Reading the interface between a nanobody and a WXG100 protein

The target is a WXG100 family type VII secretion protein from Streptomyces: MDEWLANLEALKEAIGVVEREALEIETGMASIEGKMNEIAASWSSPAYGTFDEIKSWFHTCQRDLEALMLDIIDRMNTTYSNYHNAEGTNYNNITDGQSGG

The starting binder is a nanobody (VHH), numbered sequentially along its chain: DVQLVESGGGLVQPGGSLRLSCAASGRTLSTYTMGWFRQAPGKEREFIGAIFDSTGNTYYALSEKGRFTISRDNSKNTLYLQMNSLRPEDTAVYYCAASDRYSKRSDLYDYWGQGTLVTVSS

Computed backbone of the complex, before any changes:
């Protein structure tokens, strides 16, 4: 088995794992938001303003985490595509390219 | 904007099979997740599974594992749902949807088709 191909397959599998975890994380954060909304709907005390600030901060963190996960996946996909294309092209170019340079 | 049109629904006997299609048109750039949902009468939309645009990897709800398969034909810009071993409880309107997020929640999907009815009955 070609180690190059095995590493490329492992990278594709890792991307899939990160995509799956990103889906689970977003689902989990949406569930937490739902719980916060239930609390907010039933809260009628002077302390509600502080809770509203916590909700706002949570939304900021949620957006930041979503953006980070998307960036990670995008970078991994770019790496995969570069290696996948270079496998075919670089193998041919290493054969021809080492001859010329 | 993305336009999604489902087709392939209909009446099928228990134990039968059916393949749904979702034709995507318009701009589908930067879509990260294409998903299938269903909604039985009186119930909320239920997530079936998804395919990730960048890798083609799939994710399935545990309850649907093994009976349903999601696939994609990029040359036709079409998403498929192959349903096998159908049961009367699979009767529902089936929707395809698209999101720029990784989520199982229907309210995080921005683009939806009109739905196609699948009825499983003797």
């Amino acid at each position: 088995m070609d180690e190059w191909l095995a590493n490329l397959e492992a990278l594709k599998e890792a991307i899939g794992v990160v995509e799956r975890e990103a889906l689970e994380i977003e689902t989990g954060m949406a569930s937490i938001e739902g719980k916060m909304n239930e609390i907010a709907a039933s809260w009628s005390s002077p302390a509600y303003g502080t809770f509203d600030e916590i909700k706002s901060w949570f939304h900021t963190c949620q957006r930041d985490l979503e953006a980070l996960m998307l960036d990670i996946i995008d970078r991994m996909n770019t790496t995969y595509s570069n290696y996948h294309n270079a496998e075919g092209t670089n193998y041919n170019n290493i054969t021809d390219g080492q001859s010329g340079g | 904007d993305v336009q999604l049109v489902e087709s392939g629904g209909g009446l099928v006997q228990p134990g039968g099979s059916l393949r749904l299609s979702c034709a995507a048109s318009g701009r589908t750039l930067s879509t990260y997740t294409m998903g299938w949902f269903r909604q039985a009468p009186g119930k909320e939309r239920e997530f079936i599974g998804a395919i990730f645009d960048s890798t083609g990897n799939t994710y399935y709800a545990l309850s649907e594992k093994g009976r349903f398969t999601i696939s994609r034909d990029n040359s036709k810009n079409t998403l498929y749902l192959q349903m096998n071993s159908l049961r009367p409880e699979d009767t529902a309107v089936y929707y395809c949807a698209a999101s720029d997020r990784y989520s199982k929640r229907s309210d995080l999907y921005d683009y939806w088709g009109q739905g196609t009815l699948v009825t499983v009955s003797s």

The site is a helical surface where the target's hydrophobic Leu23, Leu70 and Ile73 lie among the acidic Glu19, Glu24, Glu26 and Glu66. The nanobody meets it mainly through its CDR2 and CDR3 loops. All structures and effects on binding here are computed, not measured. Each variant is compared with the working design, the best one so far.

Should we expect S54Y to leave binding intact, or change it? Change it, for the worse, according to the prediction. Ser54 in CDR2 hydrogen-bonds to the target's Glu19 and Asn77, whereas the tyrosine variant cannot be placed reliably. In the starting loop, a large ring may be unable to replace those short polar links. Serine stays.

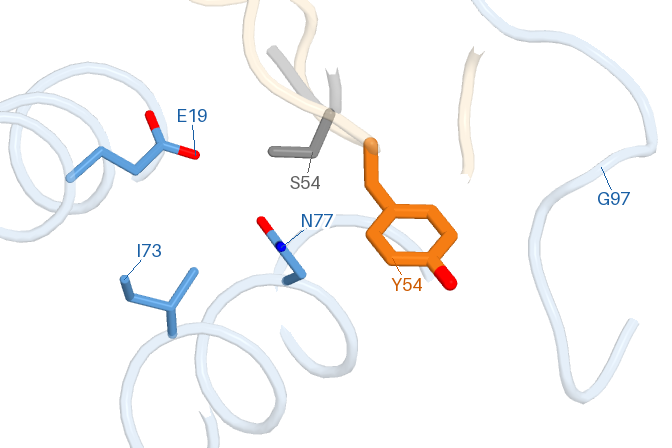
S54Y, with the old side chain in gray, the new one in orange, and target residues including Glu19, Ile73 and Asn77 in blue. Only one of the repeated predictions is pictured each time, with dashes for its possible hydrogen bonds; the discussion ignores those that don't recur across predictions.

In what direction, if any, would Y102N move binding? Downward, the prediction says. Tyr102 in CDR3 rests against the target's Glu19, Ala22, Leu23, Leu70 and Ile73, and with asparagine no dependable complex emerges. A small polar amide probably cannot cover this largely hydrophobic patch. Tyrosine is kept.

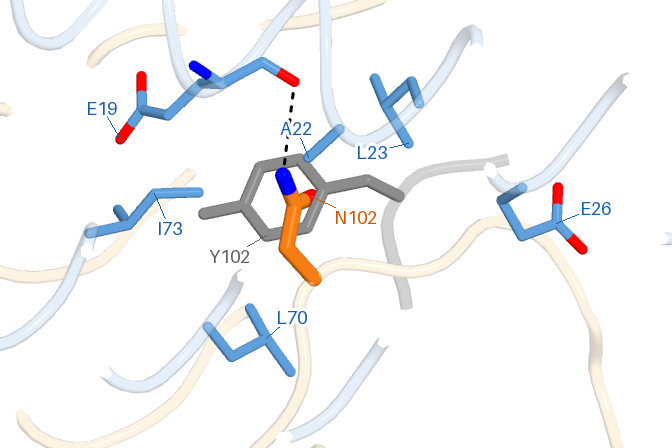
Y102N among target residues Glu19, Ala22, Leu23, Leu70 and Ile73.

Which word describes the predicted effect of K104G on binding? None. Lys104 in CDR3 lies against the target's Leu23 and Thr27, while glycine only grazes Leu23 and Glu26. The variant fares about the same, suggesting that the lysine's packing contributes little. The working design is unchanged.

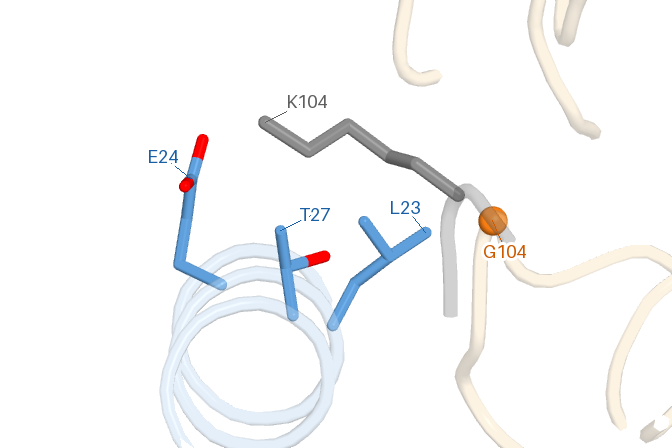
K104G beside target residues Leu23, Glu24 and Thr27.

Would Y59F preserve binding, or alter it? Alter it, with a predicted loss. Tyr59 in CDR2 packs against the target's Arg20, Leu23 and Glu24 and hydrogen-bonds to Glu24, while the variant has no well-defined fit. Only the hydroxyl is removed, which points to that hydrogen bond as important. Tyrosine remains.

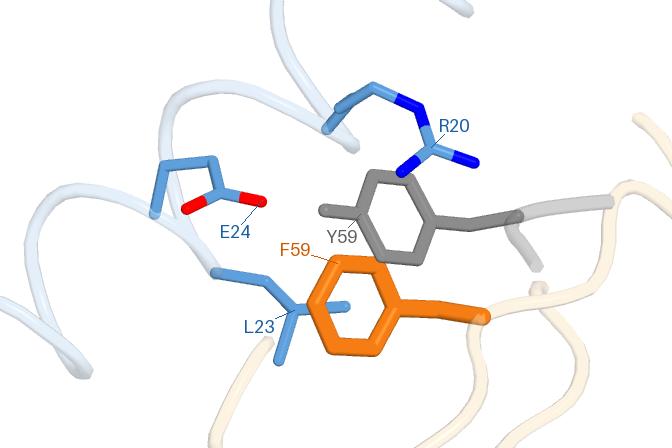
Y59F with target residues Arg20, Leu23 and Glu24.

Which way, if at all, would L108H shift binding? Neither way, as computed binding stays about level. Leu108 in CDR3 hardly reaches the target's Glu26, whereas histidine packs against it and forms a hydrogen bond. Meanwhile, the binder's Ser54 loses its hydrogen bond to target Glu19. Gain and loss may cancel, and the edit is not carried forward.

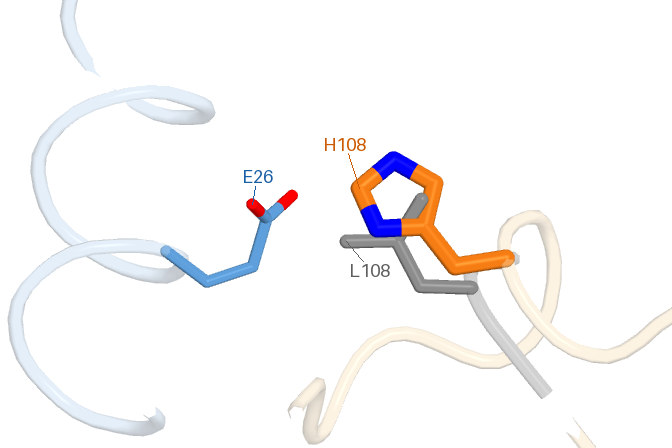
L108H next to the target's Glu26.

What is the predicted consequence of D53K? Improvement. Asp53 in CDR2 has no steady contact with the target, and lysine only brushes target Leu70, so direct contact explains little. Replacing a negative charge with a positive one plausibly suits this acidic surface.

The surrounding contacts also shift. The binder's Phe52 gains packing against target Arg20, its Thr55 gains a backbone hydrogen bond to target Glu19, and its Arg105 takes over from Arg101 in the salt bridge to target Glu66. Its Tyr102 loses packing against the target's Ala22 and Leu23. D53K enters the working design.

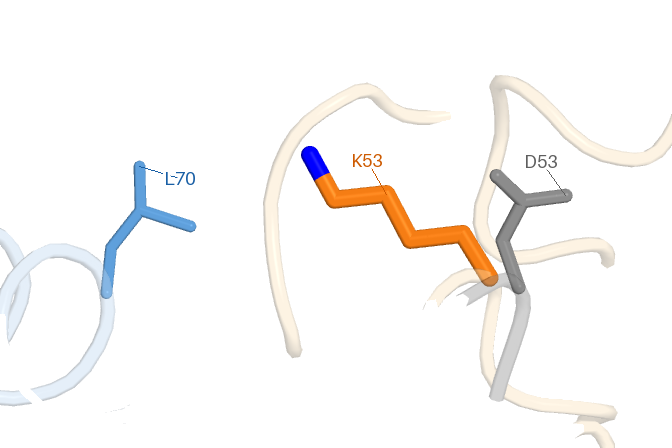
D53K near the target's Leu70.

Should F52I leave binding as it is, or change it? Change it, and the prediction is much worse. Phe52 in CDR2 lies across the target's Glu19, Arg20 and Leu23, but the variant has no convincing bound arrangement. Isoleucine is also hydrophobic, so the ring's flat shape and reach probably matter. The edit is dropped.

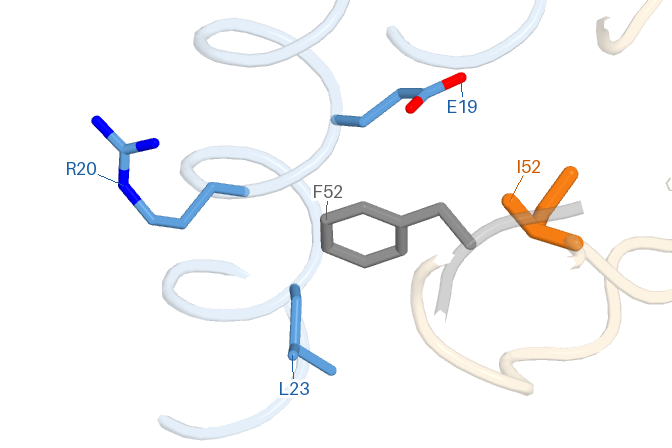
F52I facing target residues Glu19, Arg20 and Leu23.

In what direction, if any, does S103Y move predicted binding? Sharply downward. Ser103 in CDR3 hydrogen-bonds to the target's Glu26, and with tyrosine the binder's placement becomes uncertain. Tyrosine has a hydroxyl too, but likely holds it too far from the backbone to serve the same purpose. Serine is retained.

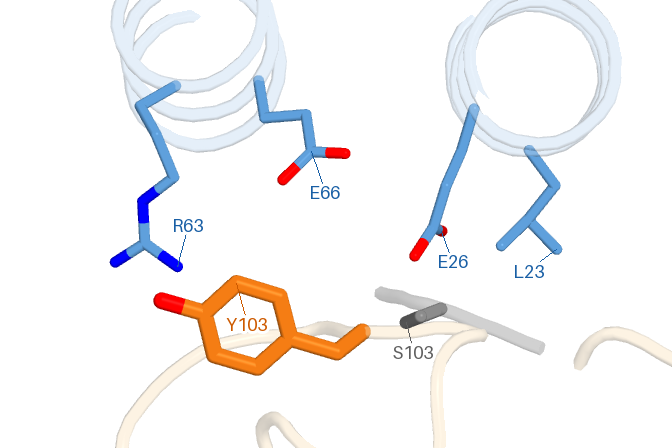
S103Y with target residues Leu23, Glu26, Arg63 and Glu66.

How would you sum up the effect of R105S on binding? A large predicted decline. Arg105 in CDR3 packs against the target's Glu26 and forms a salt bridge with Glu66, while the variant yields no trustworthy complex. Serine lacks the charge and length that seem useful among these glutamates. Arginine stays.

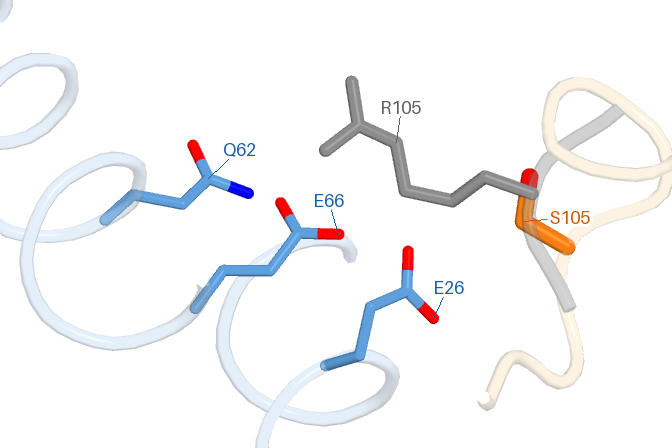
R105S with target residues Glu26, Gln62 and Glu66.

Do you expect S103W to maintain binding, or change it? Change it, greatly for the worse in the prediction. Tryptophan removes the binder hydroxyl that bonds to target Glu26, and no reliable fit is found. Its bulk may crowd a spot suited to a small polar group. The edit is set aside.

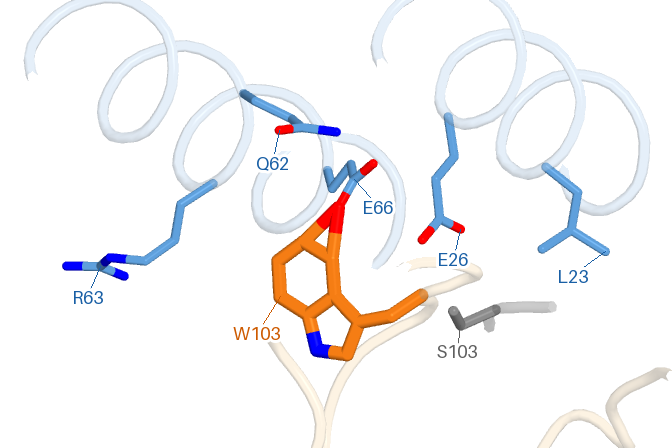
S103W among target residues Leu23, Glu26, Gln62, Arg63 and Glu66.

Where, if anywhere, would F52R take binding? Far downward, as modelled. The binder gives up the ring that covers the target's Glu19, Arg20 and Leu23, and where it then sits is unclear. Even beside a glutamate, positive charge appears a poor substitute for aromatic packing. Phenylalanine is kept.

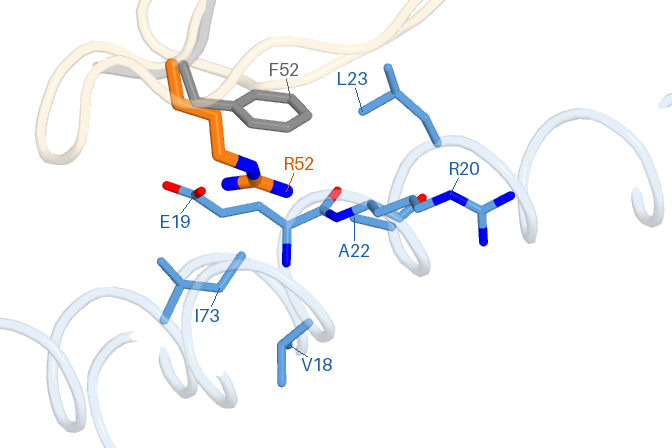
F52R laid onto the earlier design's pose, with target residues including Glu19, Arg20 and Leu23.

In brief, what follows from R105F? A steep decline in computed binding. Phenylalanine cannot reproduce the salt bridge from the binder's Arg105 to target Glu66, and the variant lacks a credible placement. Since small and large neutral replacements both fare badly, charge is the likely requirement. The working design is unchanged.

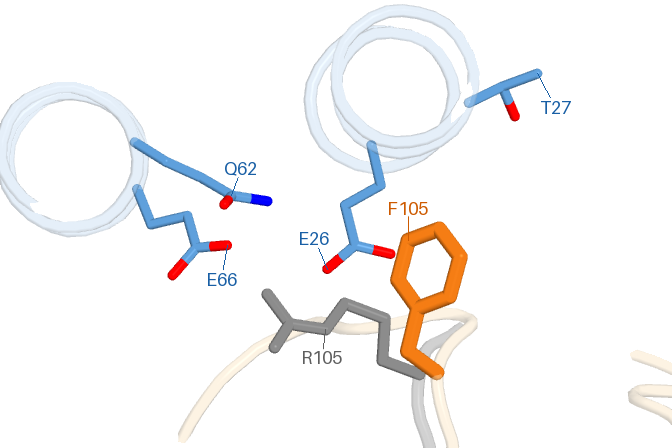
R105F laid onto the earlier design's pose, with target residues Glu26, Thr27, Gln62 and Glu66.

On the current working design, should S54Y leave binding intact, or change it? Change it, for the better, the prediction says. The binder's Ser54 hydrogen-bonds to target Glu19, whereas tyrosine packs against target Asn77. The binder's Tyr102 now hydrogen-bonds to target Glu19 and regains packing against target Ala22. Its Arg101 takes the salt bridge to target Glu66 back from Arg105, and its Lys104 loses a backbone hydrogen bond to target Glu26.

The same edit lowers predicted binding in the starting design, which differs only in lacking D53K. Its value therefore appears to depend on its neighbor, perhaps because Lys53 lets the binder's loop sit in a way that accommodates the ring. S54Y joins the working design.

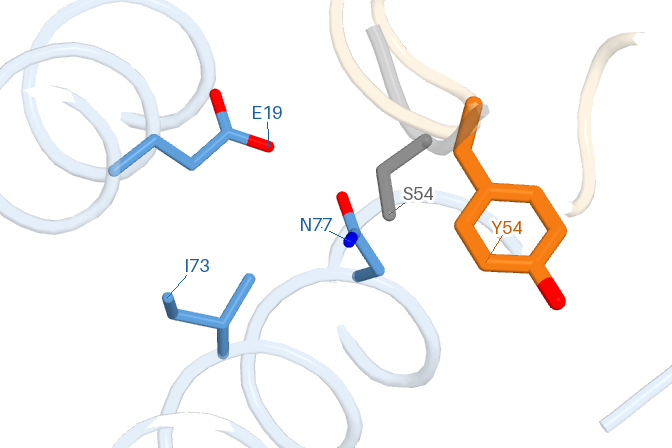
S54Y with target residues Glu19, Ile73 and Asn77.

In what direction, if any, would S103K move binding? Steeply downward, by prediction. The binder's Ser103 both packs against and hydrogen-bonds to target Glu26, while lysine leaves the complex poorly defined. Its charge complements glutamate, but its length probably does not suit such a close contact. Serine remains.

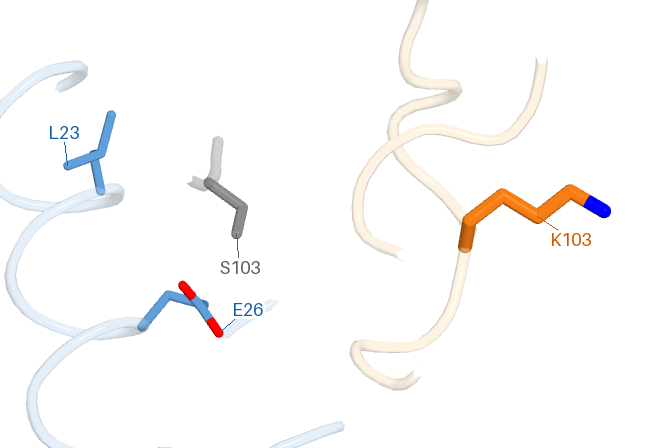
S103K laid onto the earlier design's pose, with target residues Leu23 and Glu26.

Which verdict describes the computed effect of D107E on binding? Improvement. Neither aspartate nor glutamate at this CDR3 position makes steady contact with the target, so the contacts do not explain the gain. The edit keeps the charge, slightly lengthens the side chain, and is carried forward.

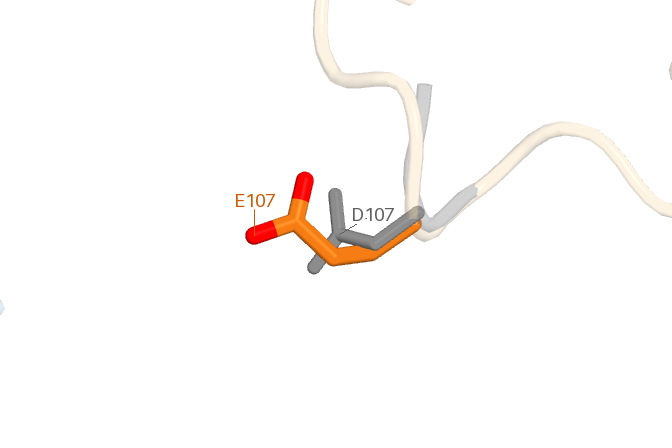
D107E, with no target residue close enough to be drawn.

Would F52T preserve binding, or alter it? Alter it, for the worse as modelled. The binder's Phe52 covers the target's Glu19, Arg20 and Leu23, while threonine keeps only Glu19, adding a hydrogen bond to it. Salt bridges appear from binder Lys53 to target Asp74 and from binder Arg105 to target Glu33, but apparently do not repay the lost ring. The edit is not kept.

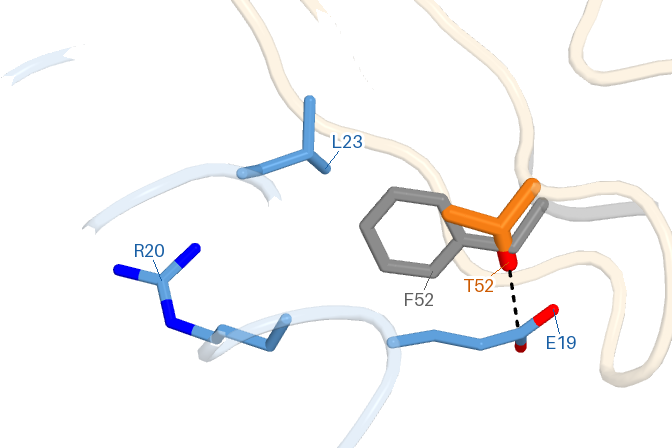
F52T facing target residues Glu19, Arg20 and Leu23.

Which way, if at all, does S103R shift predicted binding? Far downward. The binder loses the serine that bonds to target Glu26, and no dependable arrangement takes its place. As with lysine, favorable charge seems unable to offset a long side chain. The working design stands.

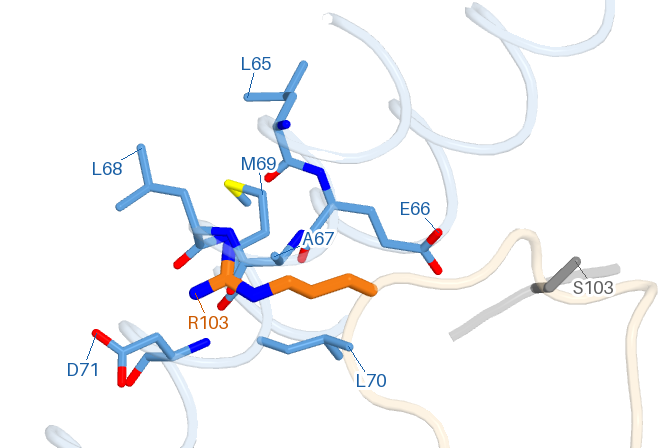
S103R laid onto the earlier design's pose, with target residues Leu65 through Asp71.

How would you describe the consequence of S103L for binding? A large predicted decline. Leucine's side chain cannot make the binder's hydrogen bond to target Glu26, and the variant's position is unresolved. Aromatic, positive and aliphatic replacements all fare badly here, suggesting a need for serine's small size, its hydroxyl, or both. The edit is dropped.

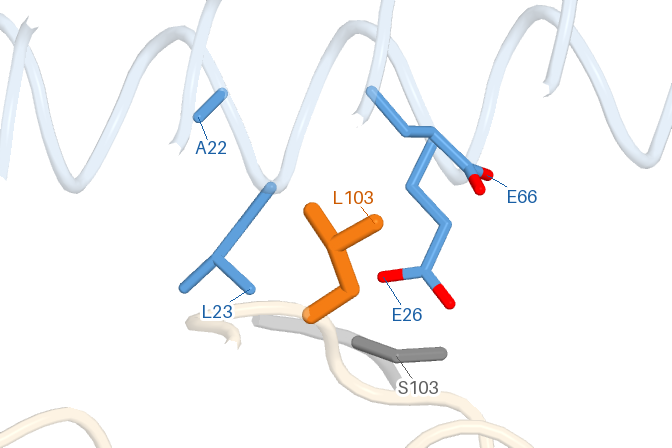
S103L with target residues Ala22, Leu23, Glu26 and Glu66.

The best design overall carries D53K + S54Y + D107E: DVQLVESGGGLVQPGGSLRLSCAASGRTLSTYTMGWFRQAPGKEREFIGAIFKYTGNTYYALSEKGRFTISRDNSKNTLYLQMNSLRPEDTAVYYCAASDRYSKRSELYDYWGQGTLVTVSS

It ranks far above the start in predicted binding, and its interface is modelled with moderate confidence.

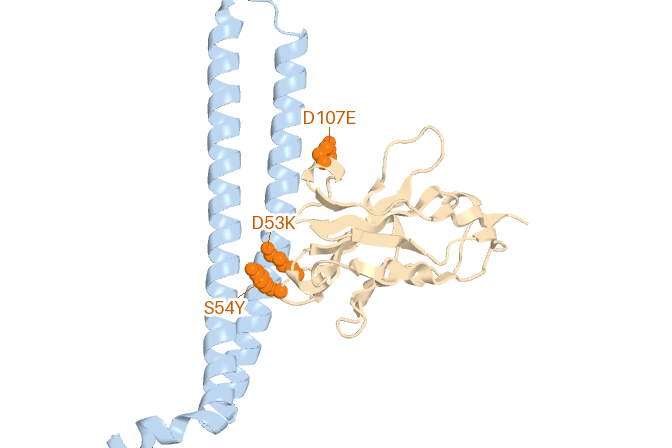
The whole final complex, with the target in pale blue, the binder in pale orange, and the side chains changed by D53K + S54Y + D107E as orange spheres.

The predictions favor a binder with aromatic side chains around the target's Leu23. These are Phe52, Tyr59 with its hydroxyl directed at target Glu24, and Tyr102 reaching across to target Leu70 and Ile73. They also favor lysine at binder position 53 and, with it present, Tyr54, which in the final model lies against the target's Ile73, Asp74 and Asn77 and hydrogen-bonds to Asp74. The binder's Glu107 is preferred for reasons that remain unclear.

Along the acidic edge, the predictions favor a small Ser103 and a positive Arg105 on the binder, both engaging target Glu26 in the final model. The binder's Thr55 and Arg101 bond to target Glu19 and Glu66 respectively, though no variant tests them, while positions 104 and 108 tolerate the edits tried. What to avoid, by these predictions, is bulk at binder position 103, a neutral residue at 105, loss of the hydroxyl at 59, and loss of the ring at 52 or 102.